Substitutions in a minibinder against an IS110 family transposase

The binder covered a mostly helical surface of an IS110 family transposase from Bacilli, where aromatic and aliphatic side chains lay among lysines, arginines and polar loop residues. The target sequence used here may be a single domain of the protein. All structures and outcomes below were computed, and none was measured in an experiment.

Target sequence: MEDVLRSCCAGLDIHQKVIVACVIRSIDGKKRPEKFFASFDITTRGLFELSDWLVSYDVTHISMESTGVYWKYVWRILQNHFELQLANPRQIKNIP

Starting minibinder, 69 residues: DELDPDDRFLAMGEYGGKDDIDIAVFERPDGSYYYAIVQEDKNAPPGMRVLAKKDLTKEEAEELAALLQ

Predicted structure:
Amino acid sequence: MEDVLRSCCAGLDIHQKVIVACVIRSIDGKKRPEKFFASFDITTRGLFELSDWLVSYDVTHISMESTGVYWKYVWRILQNHFELQLANPRQIKNIP
Amino acid sequence: DELDPDDRFLAMGEYGGKDDIDIAVFERPDGSYYYAIVQEDKNAPPGMRVLAKKDLTKEEAEELAALLQ
């Protein structure tokens, strides 16, 4: 029986030195989603590599968790290719 | 002036009370530091333009990054 991809989204956990990314892929007919993890440097090159990795999974939506103001740097690099959302309510006031 | 793609991002905060202009602190691979004044620009890779840069000592970079946290 052929499984149908239902959704593919990613979560980003942003720290001072690294971004930990998790792609979550839901397939109709499966109880549990697939999860894929990778880590990327917080540099412009690292963010471009993260973007390419997410595109390879057909990710369209990203949920970001970050402490402080790190989210602006990441947001500005990723916003042209993905639908972004901050998971931390305190950060919502800074979303354009 | 542009951001080098291998410079490590350390901190960012609002500059001059404008929402689209920020001050950001970076560390180069050689261990030197600088700040950059950047402006959001969706049409300029990597999504922001550098308006100004200034080299910092390690102590200055640490103090500025802590202030922006």
């Amino acid at each position: 029986m052929e499984d149908v991809l239902r959704s593919c989204c990613a979560g980003l956990d942003i720290h001072q030195k690294v971004i930990v990314a998790c792609v979550i892929r839901s397939i109709d007919g499966k109880k549990r989603p697939e999860k894929f993890f990778a880590s990327f440097d917080i540099t412009t090159r690292g963010l471009f590599e993260l973007s390419d990795w997410l595109v390879s999974y057909d990710v369209t939506h990203i949920s970001m968790e970050s402490t402080g103001v790190y989210w602006k740097y990441v947001w500005r690099i990723l916003q042209n290719h993905f639908e972004l959302q901050l998971a931390n309510p305190r950060q919502i006031k800074n979303i354009p | 002036d542009e951001l080098d793609p291998d410079d490590r991002f350390l901190a960012m905060g609002e500059y001059g009370g404008k929402d689209d202009i920020d001050i950001a602190v970076f560390e180069r691979p050689d261990g030197s530091y600088y700040y950059a004044i950047v402006q959001e620009d969706k049409n300029a890779p990597p999504g922001m333009r550098v308006l100004a840069k200034k080299d910092l000592t390690k102590e200055e970079a640490e103090e500025l990054a802590a202030l922006l946290q």

In the starting model, the backbone of binder P5 hydrogen-bonded to the backbone of target T44 and R45, and binder F9 did the same with target I42. Binder F9, M12, F26 and M48, all on strands, gathered around target Y73. Salt bridges joined binder D6 to target R45 and binder D22 to target K72 and R76. Binder E40 and K42 reached the target's R76, Q79 and N80 region, while binder P46 rested against target T44, F48 and I77.

A script chose the substitutions, all of them in the binder. Each mutant was made from, and compared with, the parent sequence, meaning the best design up to that point.

Mutant 1. D20W, K42Y and Q69Y gave a large predicted loss. Binder Y42 kept the lysine's backbone hydrogen bond to target N80, added a hydrogen bond to target Q79 and spread onto target R76. Binder Y69 settled against target V69 and Y70, while W20 lost the aspartate's faint contact with target R76. The contacts mostly grew, so they did not explain the loss, and the starting design remained the parent sequence.

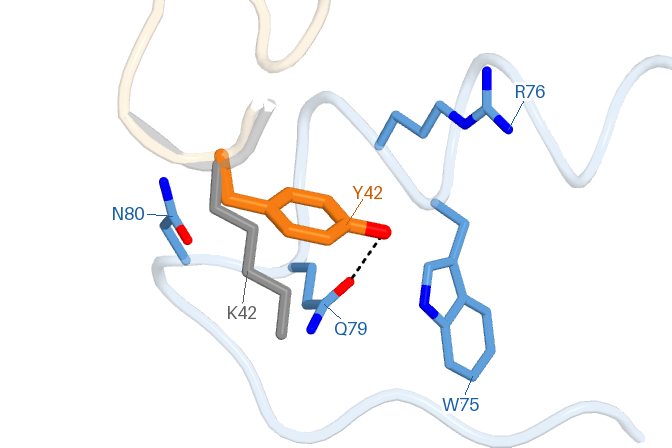
K42Y is shown with target W75, R76, Q79 and N80, with the old side chain gray, the new one orange and target residues blue. In every panel, a dashed line is a polar contact in that particular model; a bond that most other predictions lack is treated as absent in the text.

Mutant 2. The calculation strongly disfavored D6W, D7T and M12W. In the parent sequence, D6 paired with target R45, D7 grazed target I42 to T44, and M12 lay against target K72 and Y73. The mutant could not be placed reliably on the target. Removing a charge partner or crowding the strand with tryptophan may have been responsible.

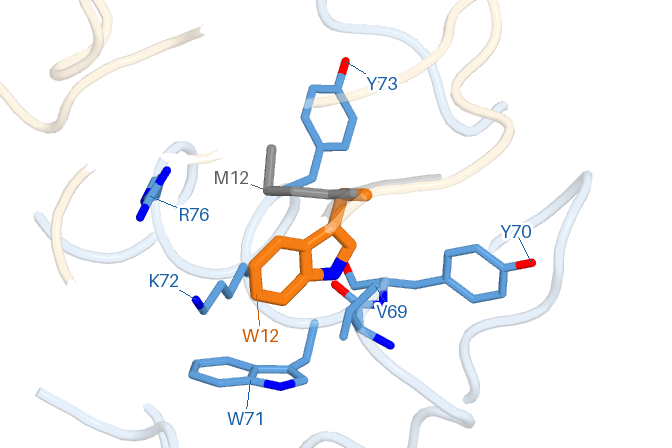
M12W is laid onto the parent's pose, near target V69, Y70, K72 and Y73.

Mutant 3. D20P with E40T produced a large predicted loss. Binder E40 had lain along target R76 and hydrogen-bonded to target Q79, whereas binder D20 had only brushed that arginine. No dependable complex emerged. Both substitutions removed negative charge near a basic patch, and proline also restricts the backbone, but the cause remained uncertain.

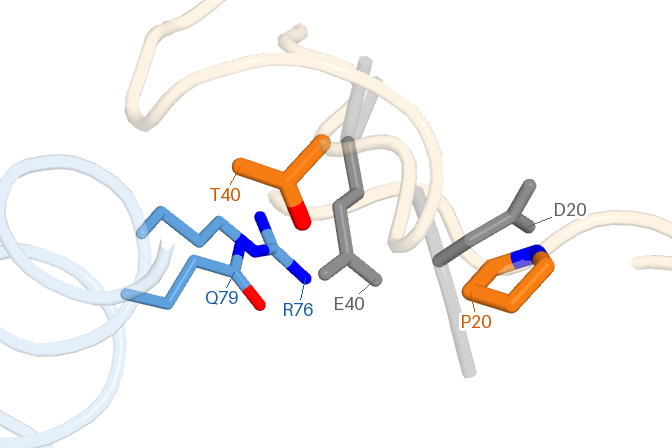
E40T and D20P are overlaid on the parent's pose beside target R76 and Q79.

Mutant 4. D22E, V38D and E40D were strongly disfavored by the calculation. Each new acid formed a salt bridge with target R76, but position 22 let go of target K72 and position 40 lost its hydrogen bond to target Q79. Binder K42, P46 and M48 also gave up contacts. Concentrating acids on one arginine seemed a poor exchange for a wider network.

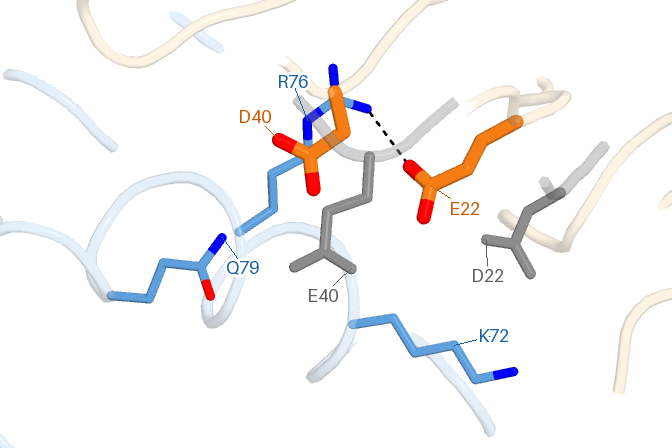
E40D and D22E appear with target K72, R76 and Q79.

Mutant 5. A large predicted loss followed D7Y and V38A. Binder D7 had been in marginal contact with target I42 to T44, as had binder V38 with target R76. The mutant's placement was uncertain, and such slight original contacts offered no explanation.

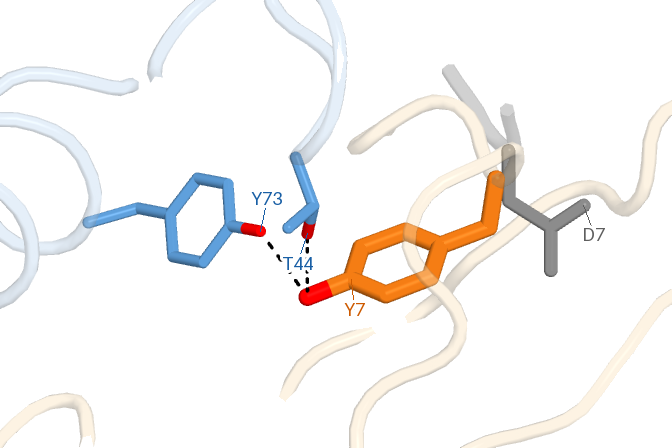
D7Y is drawn with target T44 and Y73.

Mutant 6. P5D, M12L and E40P led to a large predicted loss. The replaced residues had met separate parts of the target: P5 at target T44 and R45, M12 at target K72 and Y73, and E40 at target R76 and Q79. No trustworthy arrangement was found. Proline lacks the amide hydrogen used in strand pairing, so P40 may have disturbed the binder's sheet, although its effect was not isolated.

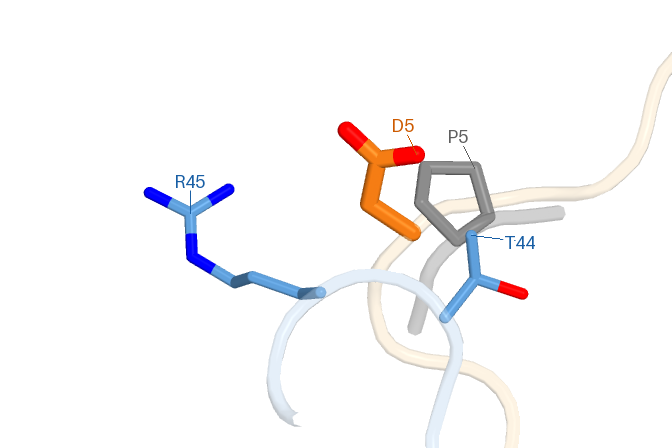
P5D is shown beside target T44 and R45.

Mutant 7. The pair F26M and K42N was heavily disfavored by the calculation. Binder F26 had leaned on target Y73, and K42 had engaged target Q79 and N80. Neither replacement held a lasting contact. Binder M12 also shifted from target K72 toward Y70, and binder E40 and P46 lost contacts. The aromatic ring and the long loop side chain may both have helped seat the binder.

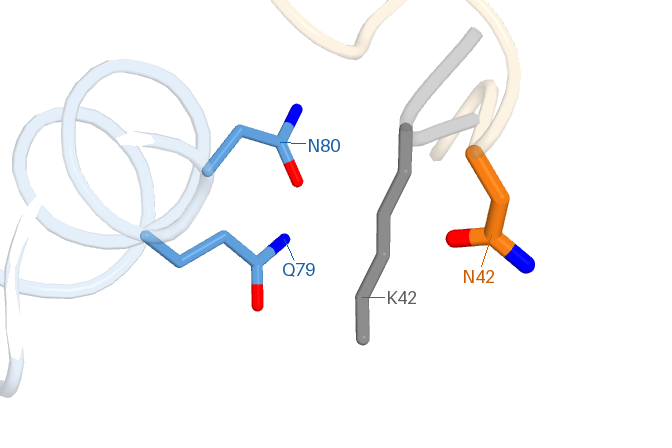
K42N appears with target Q79 and N80.

Mutant 8. L10F and M12F resulted in a large predicted loss. Binder L10 had skimmed target Y70, and M12 had fitted against target K72 and Y73. The mutant yielded no reliable pose. Rigid rings might have been hard to accommodate on this strand, although the mutant carrying the smaller M12L had also fared poorly, perhaps reflecting a need for methionine's flexibility.

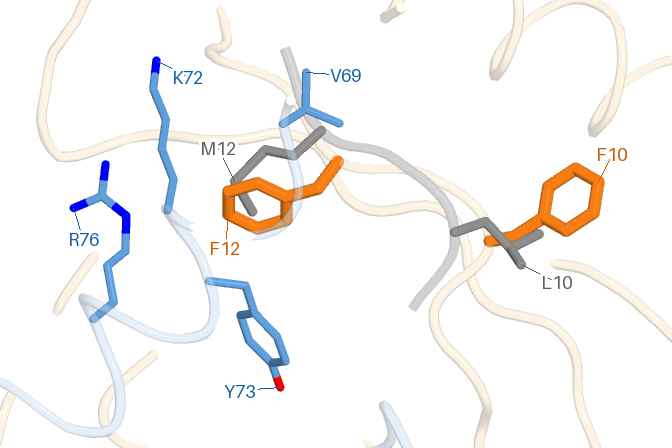
M12F and L10F are drawn with target V69, K72, Y73 and R76.

Mutant 9. The calculation strongly disfavored D7E, D20E and F26L. The binder's aspartates had made only glancing contacts, while F26 had rested on target Y73. The new interface could not be modelled with confidence. As in mutant 7, the ring at position 26 was gone, which suggested a role for aromatic packing without proving it.

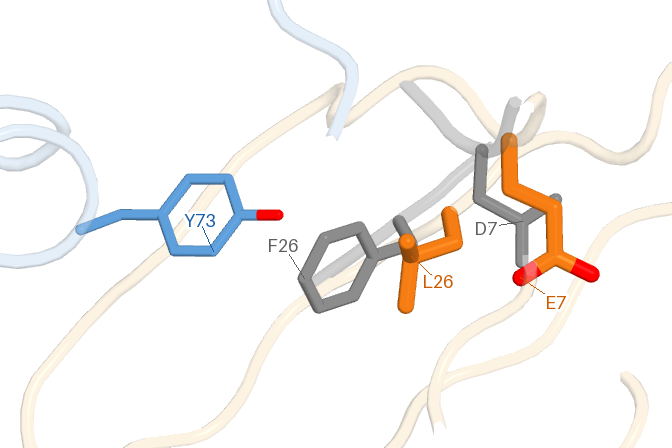
D7E and F26L are shown with target Y73.

Mutant 10. G13M, V38L and E40D left the prediction essentially unchanged. Binder M13 found no stable partner, and L38, like the valine, only grazed target R76. Binder D40 stayed against that arginine without the hydrogen bond to target Q79, and binder M48 gained target I77. That hydrogen bond therefore seemed dispensable in this setting. The parent sequence was retained.

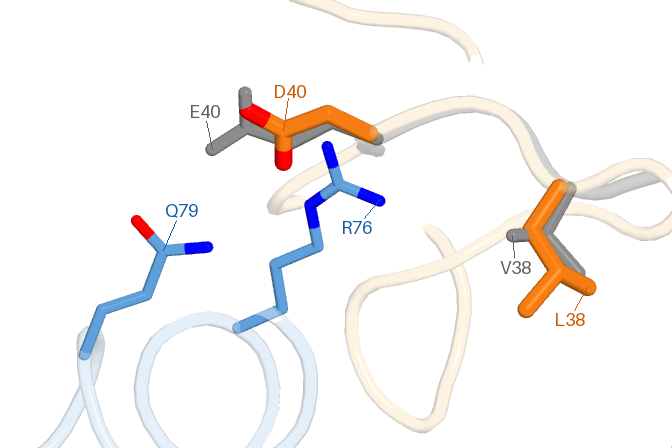
E40D and V38L appear beside target R76 and Q79.

Mutant 11. P5D, D6V and V38I brought a predicted loss. Binder D5 preserved the proline's backbone hydrogen bonds, added one to target T43 and took over the salt bridge to target R45, against which V6 now merely rested. Binder I38 stayed marginal. Moving the acid along the loop may have cost useful nonpolar character at position 5.

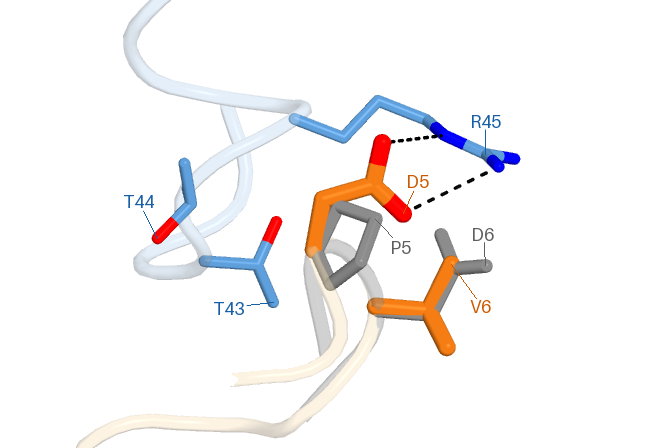
P5D and D6V are drawn with target T43, T44 and R45.

Mutant 12. For A11G with E40L, the predicted loss was large. Binder A11 had scarcely reached target Y70, while E40 had met target R76 and Q79. No convincing placement was obtained. Glycine may have loosened its strand, and leucine, like threonine and proline before it, removed the acid beside target R76.

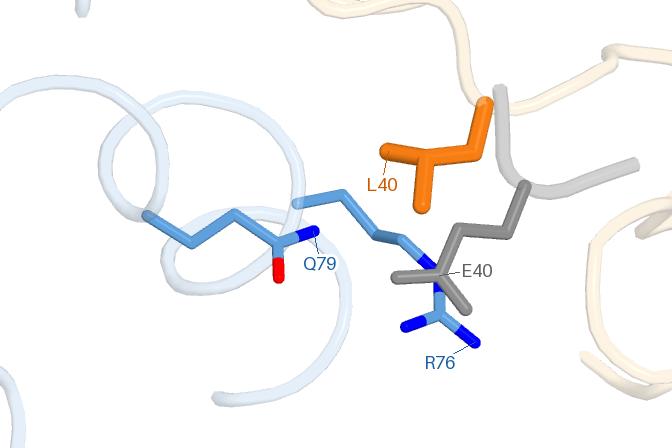
E40L is shown with target R76 and Q79.

Mutant 13. D19S and D22N were strongly disfavored by the calculation. Binder D22 had bridged target K72 and R76, with D19 at the fringe of the same pair. The mutant's position on the target was unresolved. Asparagine keeps roughly the shape of aspartate without its charge, so weaker attraction to this basic patch was a plausible cause.

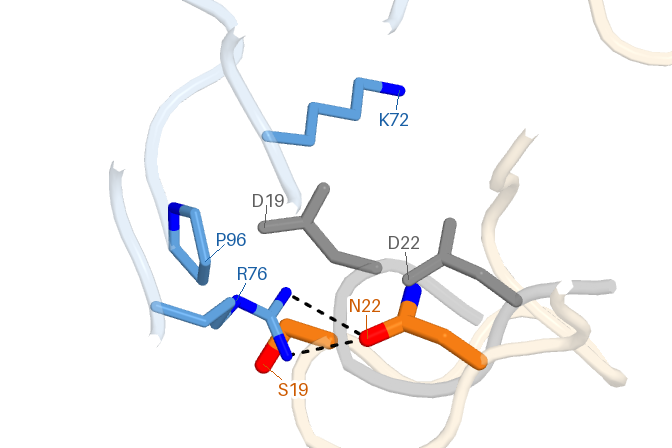
D22N and D19S appear with target K72, R76 and P96.

Mutant 14. P5L, R8S and P46S gave a predicted gain. Binder L5 kept the backbone hydrogen bonds to target T44 and R45 and extended to target F48. Binder S8 left target K17, which now paired with binder E27, and S46 held target F48 but released T44 and I77. Binder M48 picked up target I77, while K42 slipped off target Q79. Leucine against an aromatic ring and removal of an arginine beside a lysine could each have helped. All three substitutions passed into the new parent sequence.

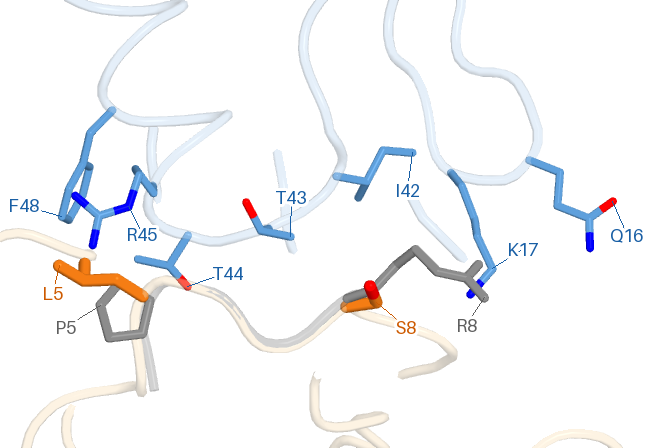
P5L and R8S are drawn with target residues including K17, T44, R45 and F48.

Mutant 15. L5H, D22T and G47Y were disfavored by the calculation. Binder H5 reproduced the leucine's contacts, and Y47 gained packing with target F48 and I77 and a hydrogen bond to target H81. However, T22 lost the salt bridges to target K72 and R76, and binder D19, K42 and M48 each shed a contact. The new aromatic packing apparently did not make up for these losses.

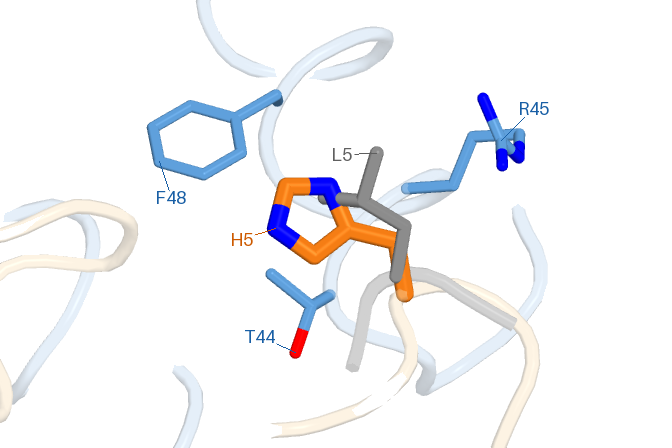
L5H is shown beside target T44, R45 and F48.

Mutant 16. A large predicted loss came with L10F, F26V and M48W. In the parent sequence, F26 and M48 both met target Y73, with M48 also against target R76 and I77, while L10 was peripheral. No reliable complex was obtained. Shrinking one neighbor of the tyrosine while enlarging another may have spoiled the fit.

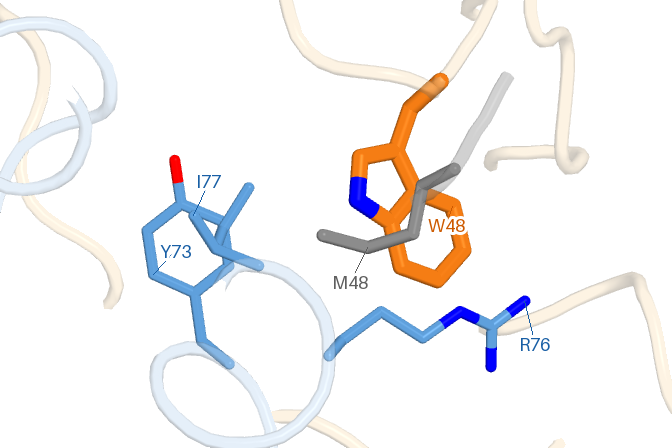
M48W appears with target Y73, R76 and I77.

Mutant 17. The calculation favored S8H and K42R. Binder H8 lay against target K17 and I42, where serine had made little contact. Binder R42 kept the backbone hydrogen bond to target N80, added a further hydrogen bond to it and restored packing with target Q79. Binder A11 also met target V69. Mostly neutral histidine plausibly filled space without repelling the lysine, while arginine offered reach and extra hydrogen-bond donors. Neither was tested alone, and both were carried into the parent sequence.

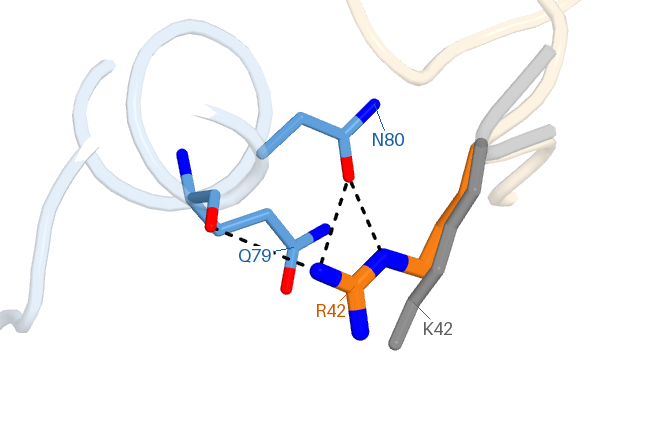
K42R is drawn with target Q79 and N80.

Mutant 18. L3Q with L5K produced a large predicted loss. Binder Q3 gained a hydrogen bond to target T44. Binder K5 retained the leucine's contacts but put a positive charge close to target R45. Elsewhere, binder A11, S46 and M48 lost packing with target V69, F48 and R76, respectively. Charge repulsion may have unsettled the wider interface.

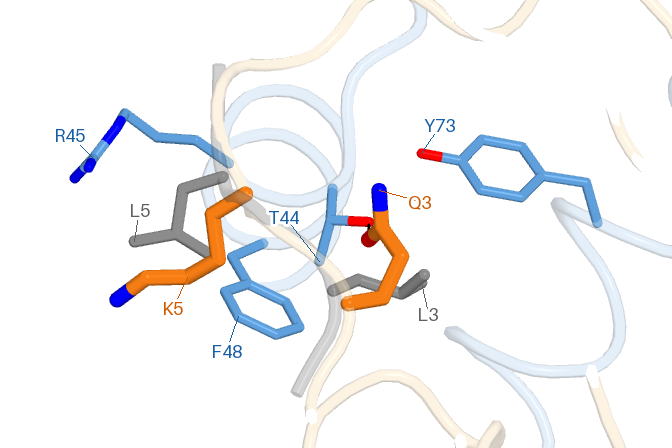
L5K and L3Q are shown with target T44, R45, F48 and Y73.

Mutant 19. L3A, V38D and S46F were heavily disfavored by the calculation. Binder F46 reached target T44 and I77 as well as F48, and binder H8 gained contacts, while A3 and D38 had no steady partner. Binder A11 lost target V69, and D22 lost target K72. That salt bridge had also vanished in mutant 4, which shared V38D, hinting that an acid at position 38 disturbed it indirectly.

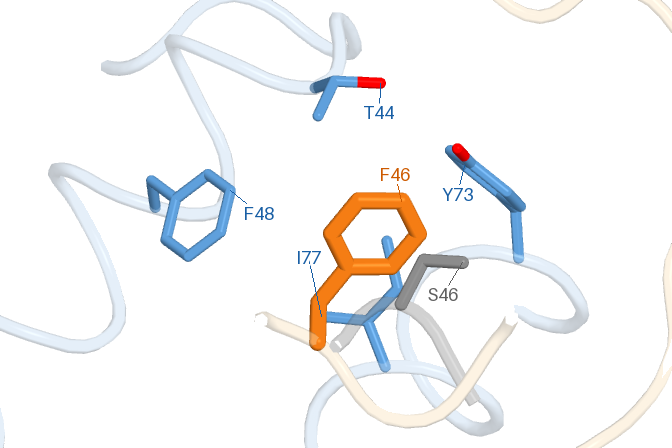
S46F appears with target T44, F48, Y73 and I77.

The best design overall was mutant 17, which differed from the start by P5L, R8H, K42R and P46S. It represented a predicted gain over the starting design, and its interface was modelled with confidence.

Final sequence: DELDLDDHFLAMGEYGGKDDIDIAVFERPDGSYYYAIVQEDRNAPSGMRVLAKKDLTKEEAEELAALLQ

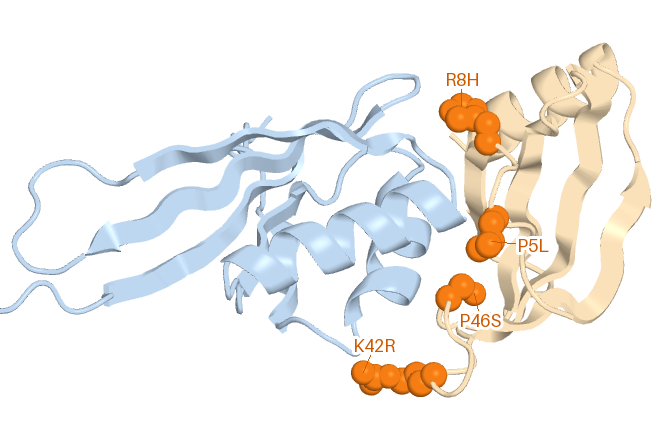
The whole final complex is shown with the target pale blue, the binder pale orange and the side chains changed by P5L, R8H, K42R and P46S as orange spheres.

Because substitutions always came in groups, the preferences of this target remained inferences. At the center, the predictions favored nonpolar binder side chains around target Y73: aromatic F9 and F26, and flexible M12 and M48. Every mutant that altered position 12, 26 or 48 was strongly disfavored. Binder F9, which also paired its backbone with target I42, was never varied.

Around that center, the predictions favored acids facing the target's basic residues: binder D6 at target R45, binder D22 spanning target K72 and R76, and glutamate or aspartate at binder position 40 beside target R76. At the edges, they favored leucine at binder position 5 against target F48, histidine at position 8 by target K17 and I42, and arginine at position 42 by target Q79 and N80. A small serine was accommodated at binder position 46.

The predictions argued against neutralizing binder D22, placing a positive charge next to target R45, putting an acid at binder position 38, or introducing proline or glycine into the contacting strands. Added aromatic contacts at the rim did not rescue any mutant, so the calculation appeared to favor extending the interface only while its central packing and salt bridges stayed intact.